Client: The target is a DUF2442 domain-containing protein from Xanthobacter.

Target sequence: MDYEAAREQGEARLRGPRAESAFFDPACVRLVIRLTDGAVLELVPSDVQGLERATPAELAEIELEPFGLALHFPKLNADLYVPALAQGVFGSASWMADRARRRPPADL

Starting binder: SSSLSLREAIDEAEAWRAVLDGALRAAGGAGSLSREEKRRLLVILMRAEGVSRRRAEEVAERALAL

The predicted pose of the binder on its target:
């Protein structure tokens, strides 16, 4: 890949929504992420691959990576890529499919 | 399959340096990031492409040494 094409890829990575701030609310058990476009994501940790069994103490410490492209949880050594979260991608395709199968059925 | 020649390793580092340069340009704050912040950004971008953490850290160090 030539330099100009690679540079254009880098520019494109910054065009989508990114995190302006993030915190964990232990009272309602929600990871709250404010995005650059003004939207707010409220995520249940068990719905996010890598956070399923995290304790409130482990979720309470969040570092915002440069330009808000990722959240880092130092106690878990875990990272969440924010553009993926904004698209509703909370884990690998297989992880998401497995979670969907565990959803309680609508009444028979 | 897991190993790269020296030439391929240099080419990879140059490509990721260019990706970094593009991201910094789009952000409008290219002069404000420390070397460590640039390293973390590179690792994030590589990890988003599925690169392992260990490999992403190695490539990021090479890209910043250029």
């Amino acid at each position: 890949m030539d330099y100009e094409a690679a540079r254009e890829q880098g520019e494109a990575r910054l065009r989508g929504p990114r995190a302006e701030s993030a915190f964990f609310d232990p009272a309602c058990v929600r990871l709250v992420i404010r995005l650059t476009d003004g939207a707010v994501l409220e995520l249940v940790p068990s719905d996010v691959q890598g956070l399923e069994r995290a304790t409130p103490a482990e979720l309470a410490e969040i570092e915002l990576e440069p330009f808000g492209l990722a959240l880092h949880f130092p106690k878990l050594n875990a990272d969440l890529y924010v553009p993926a979260l904004a698209q509703g991608v909370f884990g690998s395709a297989s992880w998401m499919a497995d979670r969907a199968r565990r959803r309680p059925p609508a009444d028979l | 399959s897991s190993s790269l020649s020296l030439r391929e390793a240099i080419d990879e580092a140059e490509a990721w340096r260019a990706v970094l340069d593009g991201a910094l340009r789009a952000a409008g704050g290219a002069g404000s990031l420390s070397r460590e912040e640039k390293r973390r950004l590179l690792v994030i971008l590589m990890r988003a492409e599925g690169v392992s953490r260990r490999r992403a850290e190695e490539v990021a160090e090479r890209a910043l040494a250029l």

Consultant: Every structure and binding outcome here comes from computation, not measurement.

Client: The first round is R25Q+L41I. Arg25, on the binder's first helix, lies against the target's Arg7, while Leu41, on its second, rests on the target's Pro66 and Phe67. What happens?

Consultant: The pair is predicted to be neutral, so the starting binder remains the working design. Gln25 replaces a close approach of like charges with a hydrogen bond to Arg7, and Ile41 keeps leucine's partners. Any relief of repulsion brings no net gain.

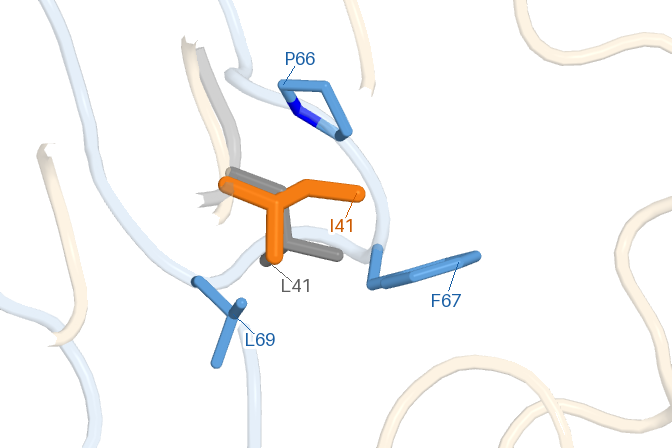
L41I beside the target's Pro66, Phe67 and Leu69, with the old side chain gray, the new one orange and target residues blue. Here and below, any dashes link polar atoms that lie close in one sampled model; the discussion ignores those that don't recur across predictions.

Client: What about A18G+G22A, in the first helix? Ala18 sits against the target's Tyr3 and Ala6, and Gly22 grazes its Arg7, Gly10 and Glu11.

Consultant: That is predicted to impair binding. Gly18 loses alanine's packing, Ala22 presses against Arg7 and Glu11, and the binder's Asp21 loses its hydrogen bond to Tyr3. Moving a methyl group one turn along the helix may disturb a close fit.

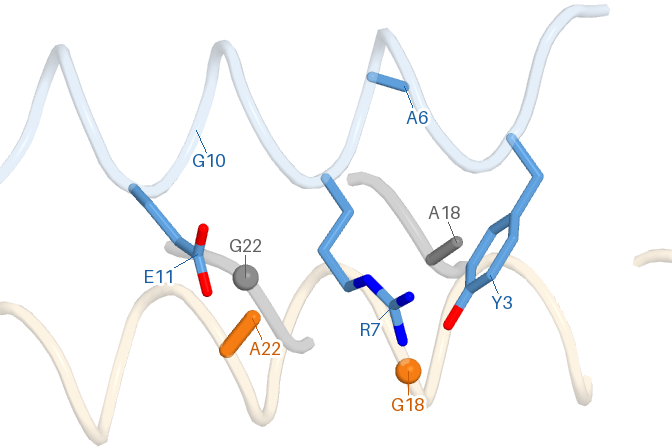
G22A and A18G with the target's Tyr3, Ala6, Arg7, Gly10 and Glu11.

Client: Next is R25S+I44V. Arg25 faces the target's Arg7, and Ile44, in the second helix, meets its Glu65, Ala70 and Tyr81.

Consultant: These swaps are predicted to improve binding, and both enter the working design. Ser25 hydrogen-bonds to Arg7, while Val44 keeps isoleucine's partners and adds the target's Leu69. Smaller side chains may let the surfaces settle closer. Gln25 also removed the repulsion without a net gain, so charge relief may not be the whole explanation.

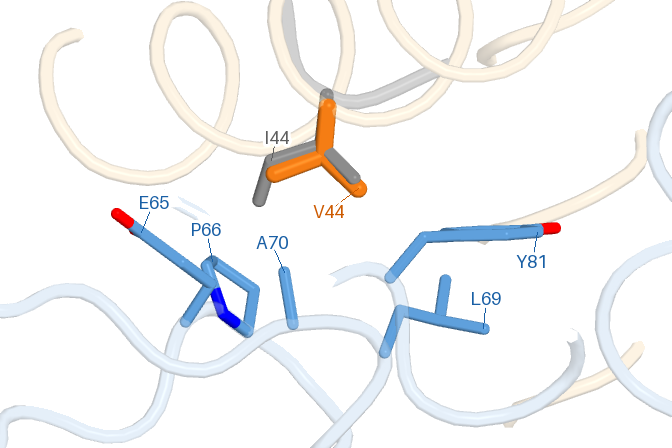
I44V among the target's Glu65, Pro66, Leu69, Ala70 and Tyr81.

Client: And E37W+R53E? Glu37, in the second helix, brushes the target's Pro66, and Arg53, in the third, forms a salt bridge with its Asp79.

Consultant: The complex is predicted to be strongly destabilized. Trp37 spreads over the target's Glu63 through Pro66 and His72, but Glu53 has no lasting partner. Turning a salt bridge into a pair of acids is a plausible cost, though the tryptophan could also contribute.

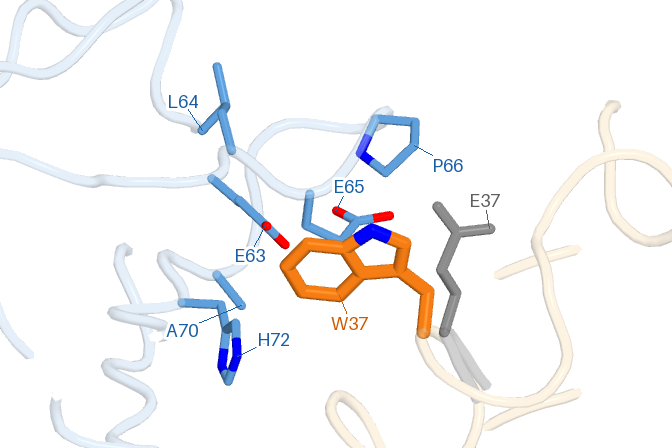
E37W by the target's Glu63, Glu65, Pro66 and His72, with the old binder laid onto the new pose.

Client: How does G22L+L45V fare? Gly22 skims the target's Arg7, Gly10 and Glu11. Leu45, in the second helix, leans on the target's Arg13 and hydrogen-bonds to it through the backbone.

Consultant: It is predicted to be highly deleterious, and no reliable binding arrangement emerges. Leucine may not fit where glycine sat, and the shorter valine may support Arg13 poorly.

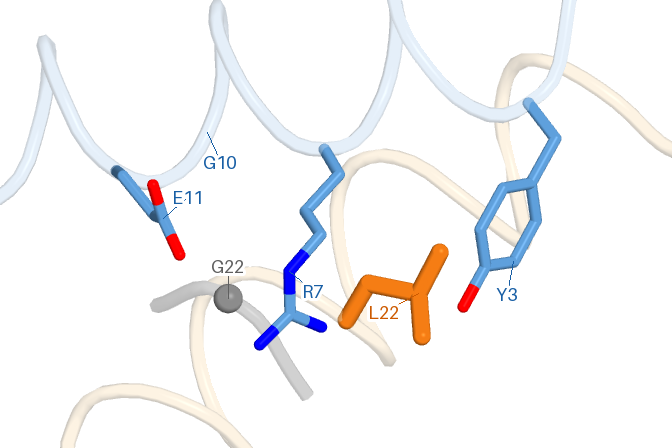
G22L near the target's Tyr3, Arg7, Gly10 and Glu11.

Client: Consider G22Y+R40S. Besides the glycine, this changes Arg40 in the second helix, which bridges to the target's Glu63 and Glu65 and touches its Pro66.

Consultant: Binding is predicted to be severely impaired, with the binder's placement uncertain. Serine cannot replace arginine's charge beside two acids, and tyrosine needs far more room than glycine. Either could account for it.

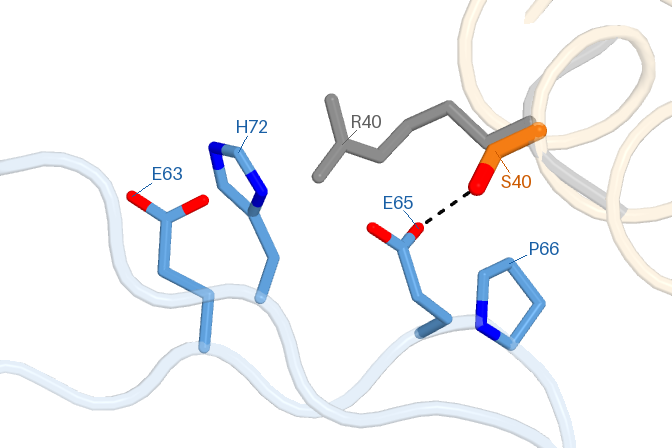
R40S with the target's Glu63, Glu65, Pro66 and His72.

Client: What of A18F+G22E, at the alanine against the target's Tyr3 and Ala6 and the glycine near its Glu11?

Consultant: This is predicted to destabilize the complex greatly, leaving no trustworthy model of the contacts. Both swaps add bulk where the helices seem to run close, and Glu22 would bring an acid near Glu11.

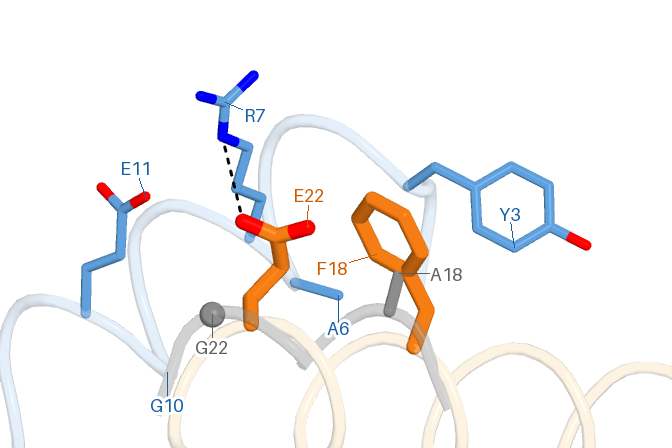
A18F and G22E by the target's Tyr3, Ala6, Arg7, Gly10 and Glu11.

Client: Now D21Y+A23M, both in the first helix. Asp21 hydrogen-bonds to the target's Tyr3, and Ala23 nestles against its Gly10.

Consultant: The combination is predicted to be strongly deleterious. Tyr21 only brushes Tyr3, without the hydrogen bond. Met23 reaches the target's Gly10, Arg13, Leu14, Phe67 and Leu69, but the binder's Ala18, Ala26 and Leu41 each lose a partner. Methionine may gain its contacts by wedging the surfaces apart.

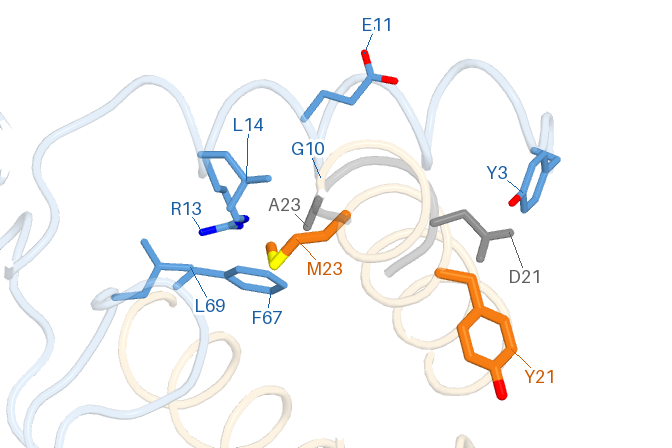
A23M and D21Y with the target's Tyr3, Gly10, Arg13, Leu14, Phe67 and Leu69.

Client: Then D21Q+G22H, replacing that same partner of the target's Tyr3 and the glycine opposite its Gly10?

Consultant: A large impairment of binding is predicted, and the binder finds no convincing position. Glutamine can form hydrogen bonds but differs from aspartate in length and charge. Still, crowding at position 22 is the recurring suspect.

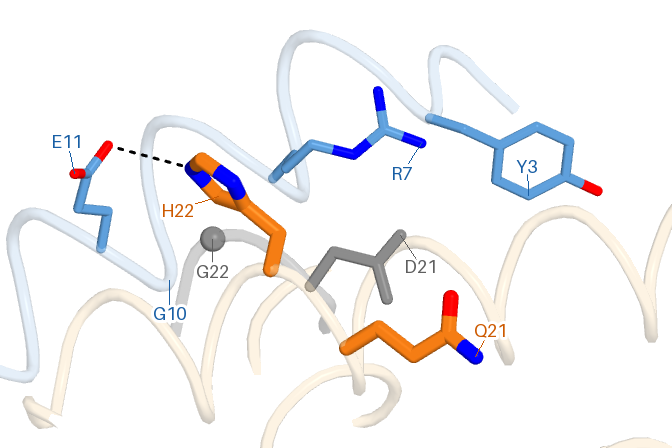
G22H and D21Q near the target's Tyr3, Arg7, Gly10 and Glu11.

Client: How about A15R+L24A, in the first helix? Ala15 has only a glancing contact with the target's Ala6, and Leu24 rests on its Phe67.

Consultant: The effect is predicted to be neutral, so the working design stands. Arg15 hydrogen-bonds to the target's Gln9, while Ala24 loses touch with the target. The changes may cancel, or both may matter little.

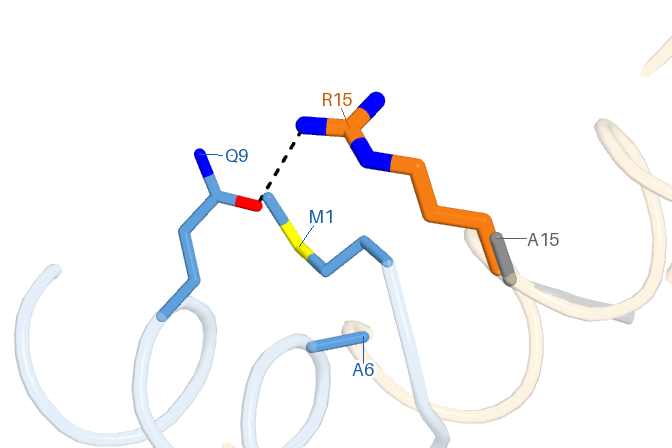
A15R beside the target's Met1, Ala6 and Gln9.

Client: Take L24R+A27L. Leu24 touches the target's Phe67, and Ala27, a turn further along, touches its Leu14 and Phe67.

Consultant: Together they are predicted to impair binding sharply. Arg24 makes no steady contact, Leu27 reaches only alanine's partners, and the binder's Leu41 loses the target's Pro66. Since losing the contact at 24 was tolerated earlier, bulk at 27 or the new charge is a likelier cause.

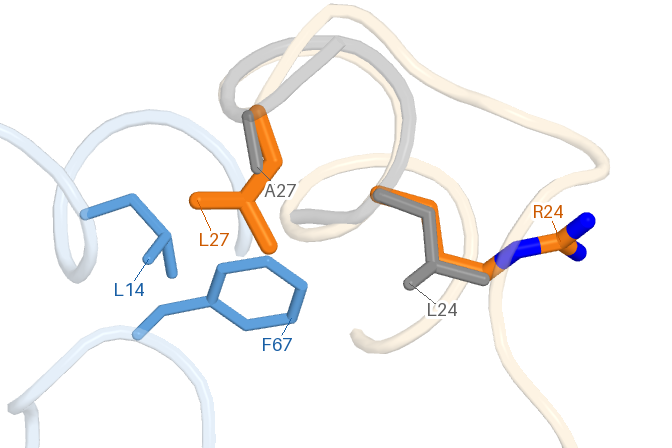
A27L and L24R with the target's Leu14 and Phe67.

Client: And A23S+L41I? Ala23 lies against the target's Gly10, and Leu41 against its Pro66 and Phe67.

Consultant: The pair is predicted to be deleterious. Ser23 adds a hydrogen bond to the Gly10 backbone and Ile41 keeps its partners, but the binder's Ser25 loses its bond to the target's Arg7. L41I was part of a neutral round, which points tentatively to serine, whose hydroxyl may suit this snug site less than a plain methyl group.

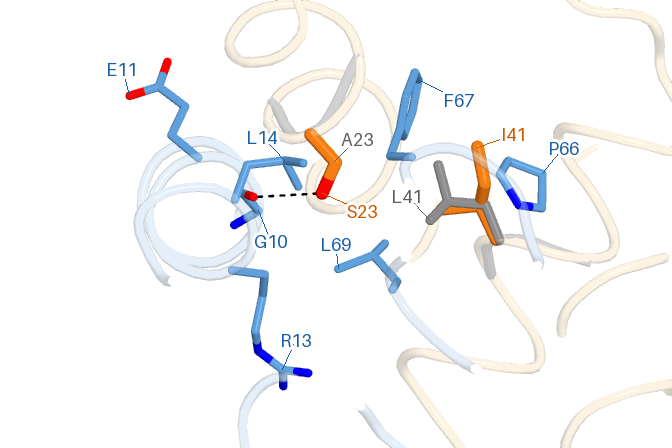
A23S and L41I among the target's Gly10, Leu14, Pro66, Phe67 and Leu69.

Client: What does V19K+L41Y do? Val19, in the first helix, contacts the target's Ala6, and Leu41 again covers its Pro66 and Phe67.

Consultant: It is predicted to destabilize the complex severely. Lys19 still touches Ala6, and Tyr41 adds the target's Leu69. However, the binder's Val44 loses Leu69, its Ala23 loses Gly10 and its Leu24 loses Phe67. The larger side chains seem to displace their neighbors.

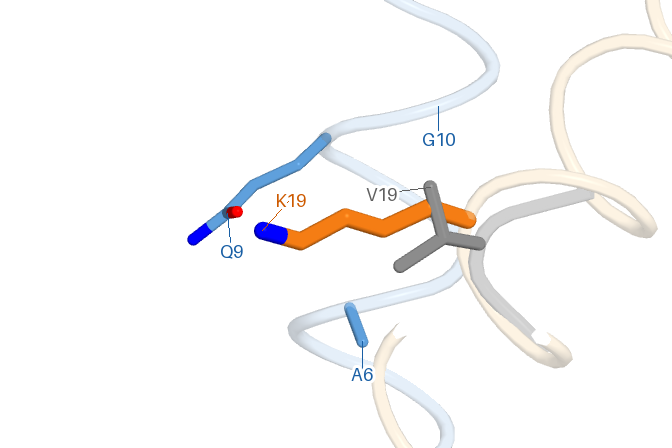
V19K by the target's Ala6, Gln9 and Gly10.

Client: Next comes A26E+E49D. Ala26, in the first helix, meets the target's Glu11 and Leu14. Glu49, in the second, lies along its Arg13 and forms a salt bridge with it.

Consultant: This is predicted to be beneficial, and the working design takes both swaps. Glu26 keeps alanine's partners and adds a salt bridge to the target's Arg15. The shorter Asp49 retains the Arg13 bridge without the packing. The extra charge pair is an appealing explanation, but neither swap appears alone.

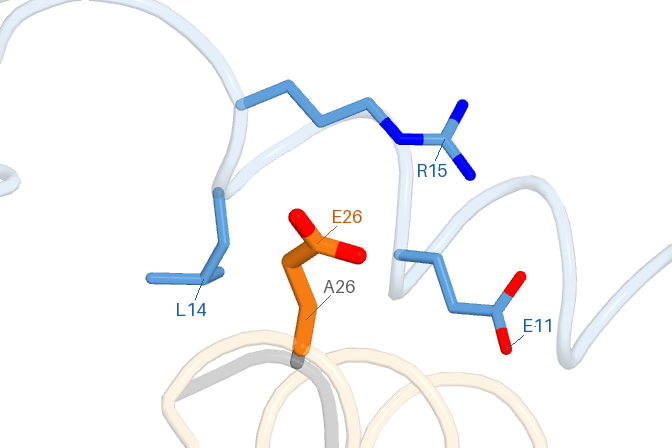
A26E with the target's Glu11, Leu14 and Arg15.

Client: What about L6K+A15H, in the first helix? Leu6 has no steady target partner, and Ala15 just grazes the target's Ala6.

Consultant: Binding is predicted to be essentially unchanged, and neither swap is kept. Lys6 also stays clear, while His15 settles against the target's Met1 and Ala6. Position 15 looks peripheral, since neither arginine nor histidine there comes with a gain.

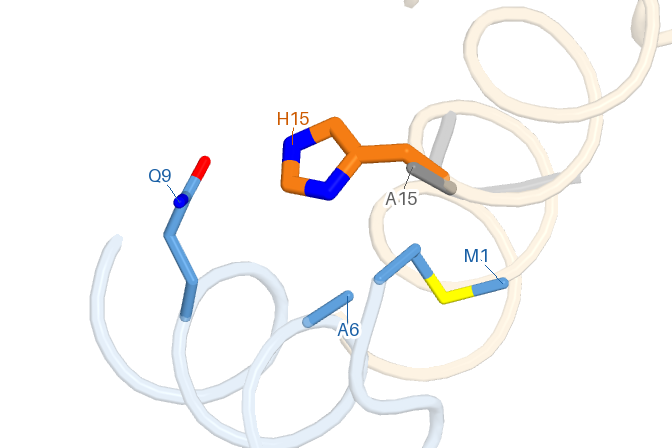
A15H near the target's Met1, Ala6 and Gln9.

Client: And G22N+E26L? Gly22 lightly touches the target's Arg7, Gly10 and Glu11, and Glu26 meets its Glu11 and Leu14 while bridging to Arg15.

Consultant: The swaps are predicted to be highly deleterious, with no dependable docked structure. Leucine cannot form the salt bridge, but the earlier designs dock with alanine there, so crowding by Asn22 seems the stronger suspect.

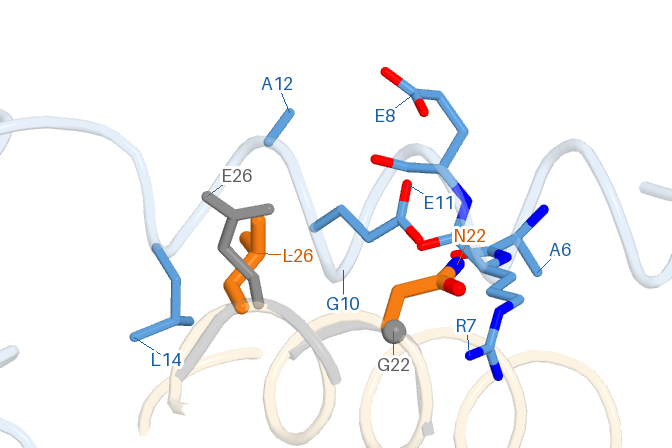
E26L and G22N by the target's Arg7, Gly10, Glu11 and Leu14, with the variant laid onto the earlier design's pose.

Client: Consider A18V+R47M. Ala18 sits against the target's Tyr3 and Ala6, while Arg47, in the second helix, has no consistent contact.

Consultant: That is predicted to destabilize the complex. Val18 adds the target's Arg7 and Met47 brushes its Asp79, but the binder's Leu45 loses its backbone hydrogen bond to Arg13. Branched valine may shift the binder, although the lost charge at 47 could matter too.

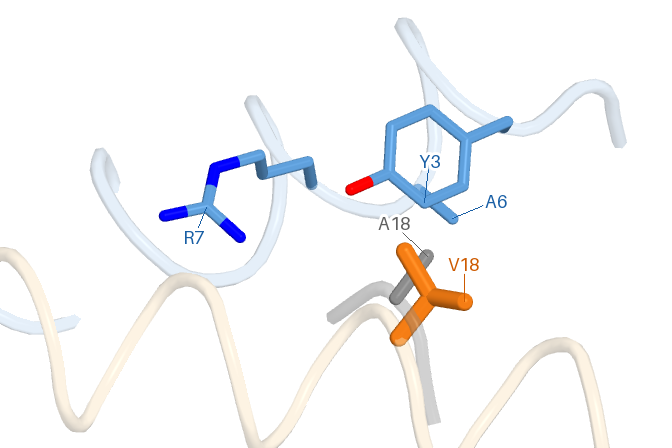
A18V with the target's Tyr3, Ala6 and Arg7.

Client: How does A18T+V19Y fare? Ala18 touches the target's Tyr3 and Ala6, and Val19 its Ala6 and Gly10.

Consultant: It is predicted to impair binding greatly. Thr18 adds the target's Arg7, and Tyr19 leaves Ala6 to lie along Gln9, Gly10 and Arg13, hydrogen-bonding to the arginine. The binder's Leu45 again loses its backbone bond to Arg13. Tyrosine may compete for that arginine, though the same loss with Val18 also implicates branching at 18.

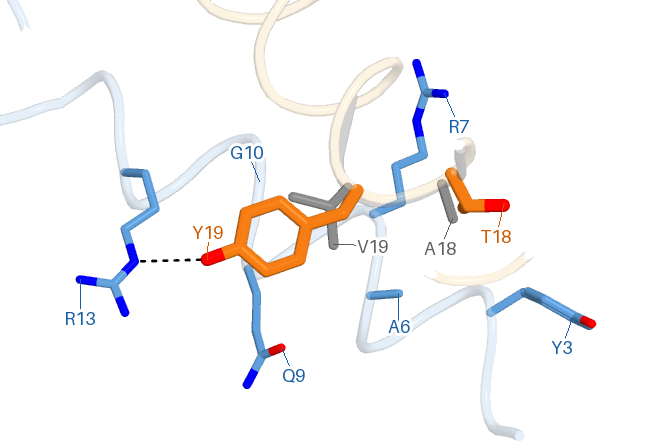
V19Y and A18T among the target's Tyr3, Ala6, Arg7, Gln9, Gly10 and Arg13.

Client: Which design comes out best overall?

Consultant: The one carrying R25S+A26E+I44V+E49D. It is predicted to bind far better than the start, with a confidently modelled interface.

Final binder: SSSLSLREAIDEAEAWRAVLDGALSEAGGAGSLSREEKRRLLVVLMRADGVSRRRAEEVAERALAL

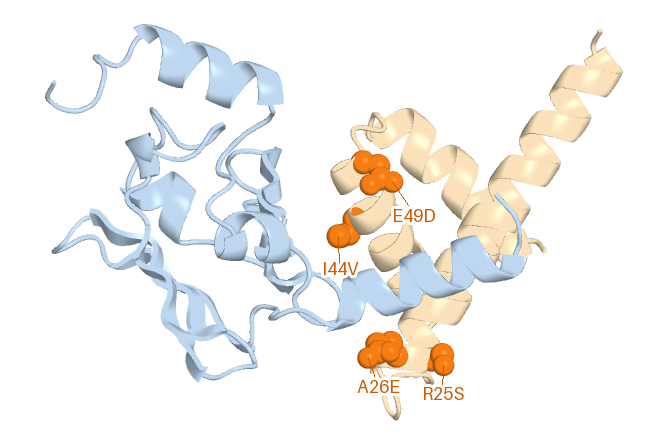
The whole final complex, with the target pale blue, the binder pale orange and the side chains that differ from the start as orange spheres.

Client: So what does this target want from a binder?

Consultant: Because the swaps come in pairs, each preference is an inference. Against the target's helix, the predictions favor compact binder residues: Ala18, Val19, Ala23 and especially Gly22. Every round replacing that glycine is predicted to be deleterious, even with alanine.

They also favor modest nonpolar side chains elsewhere. The binder's Ala27 and Leu41 meet the target's Phe67, helped by Leu24, Ala30 and Leu33, while Val44 and Ala48 meet its Tyr81.

Polar partners complete the interface. The binder's Asp21 and Ser25 hydrogen-bond to the target's Tyr3 and Arg7. Its acids Glu26 and Asp49 pair with Arg15 and Arg13, and its Leu45 backbone also holds Arg13. Its Arg40 pairs with Glu63 and Glu65, and its Arg53 with Asp79.

Binder positions 6 and 15 appear tolerant. The predictions argue against bulk at 18, 19, 22, 23, 27 and 41, against giving up salt bridges, and against adding contacts that displace existing ones.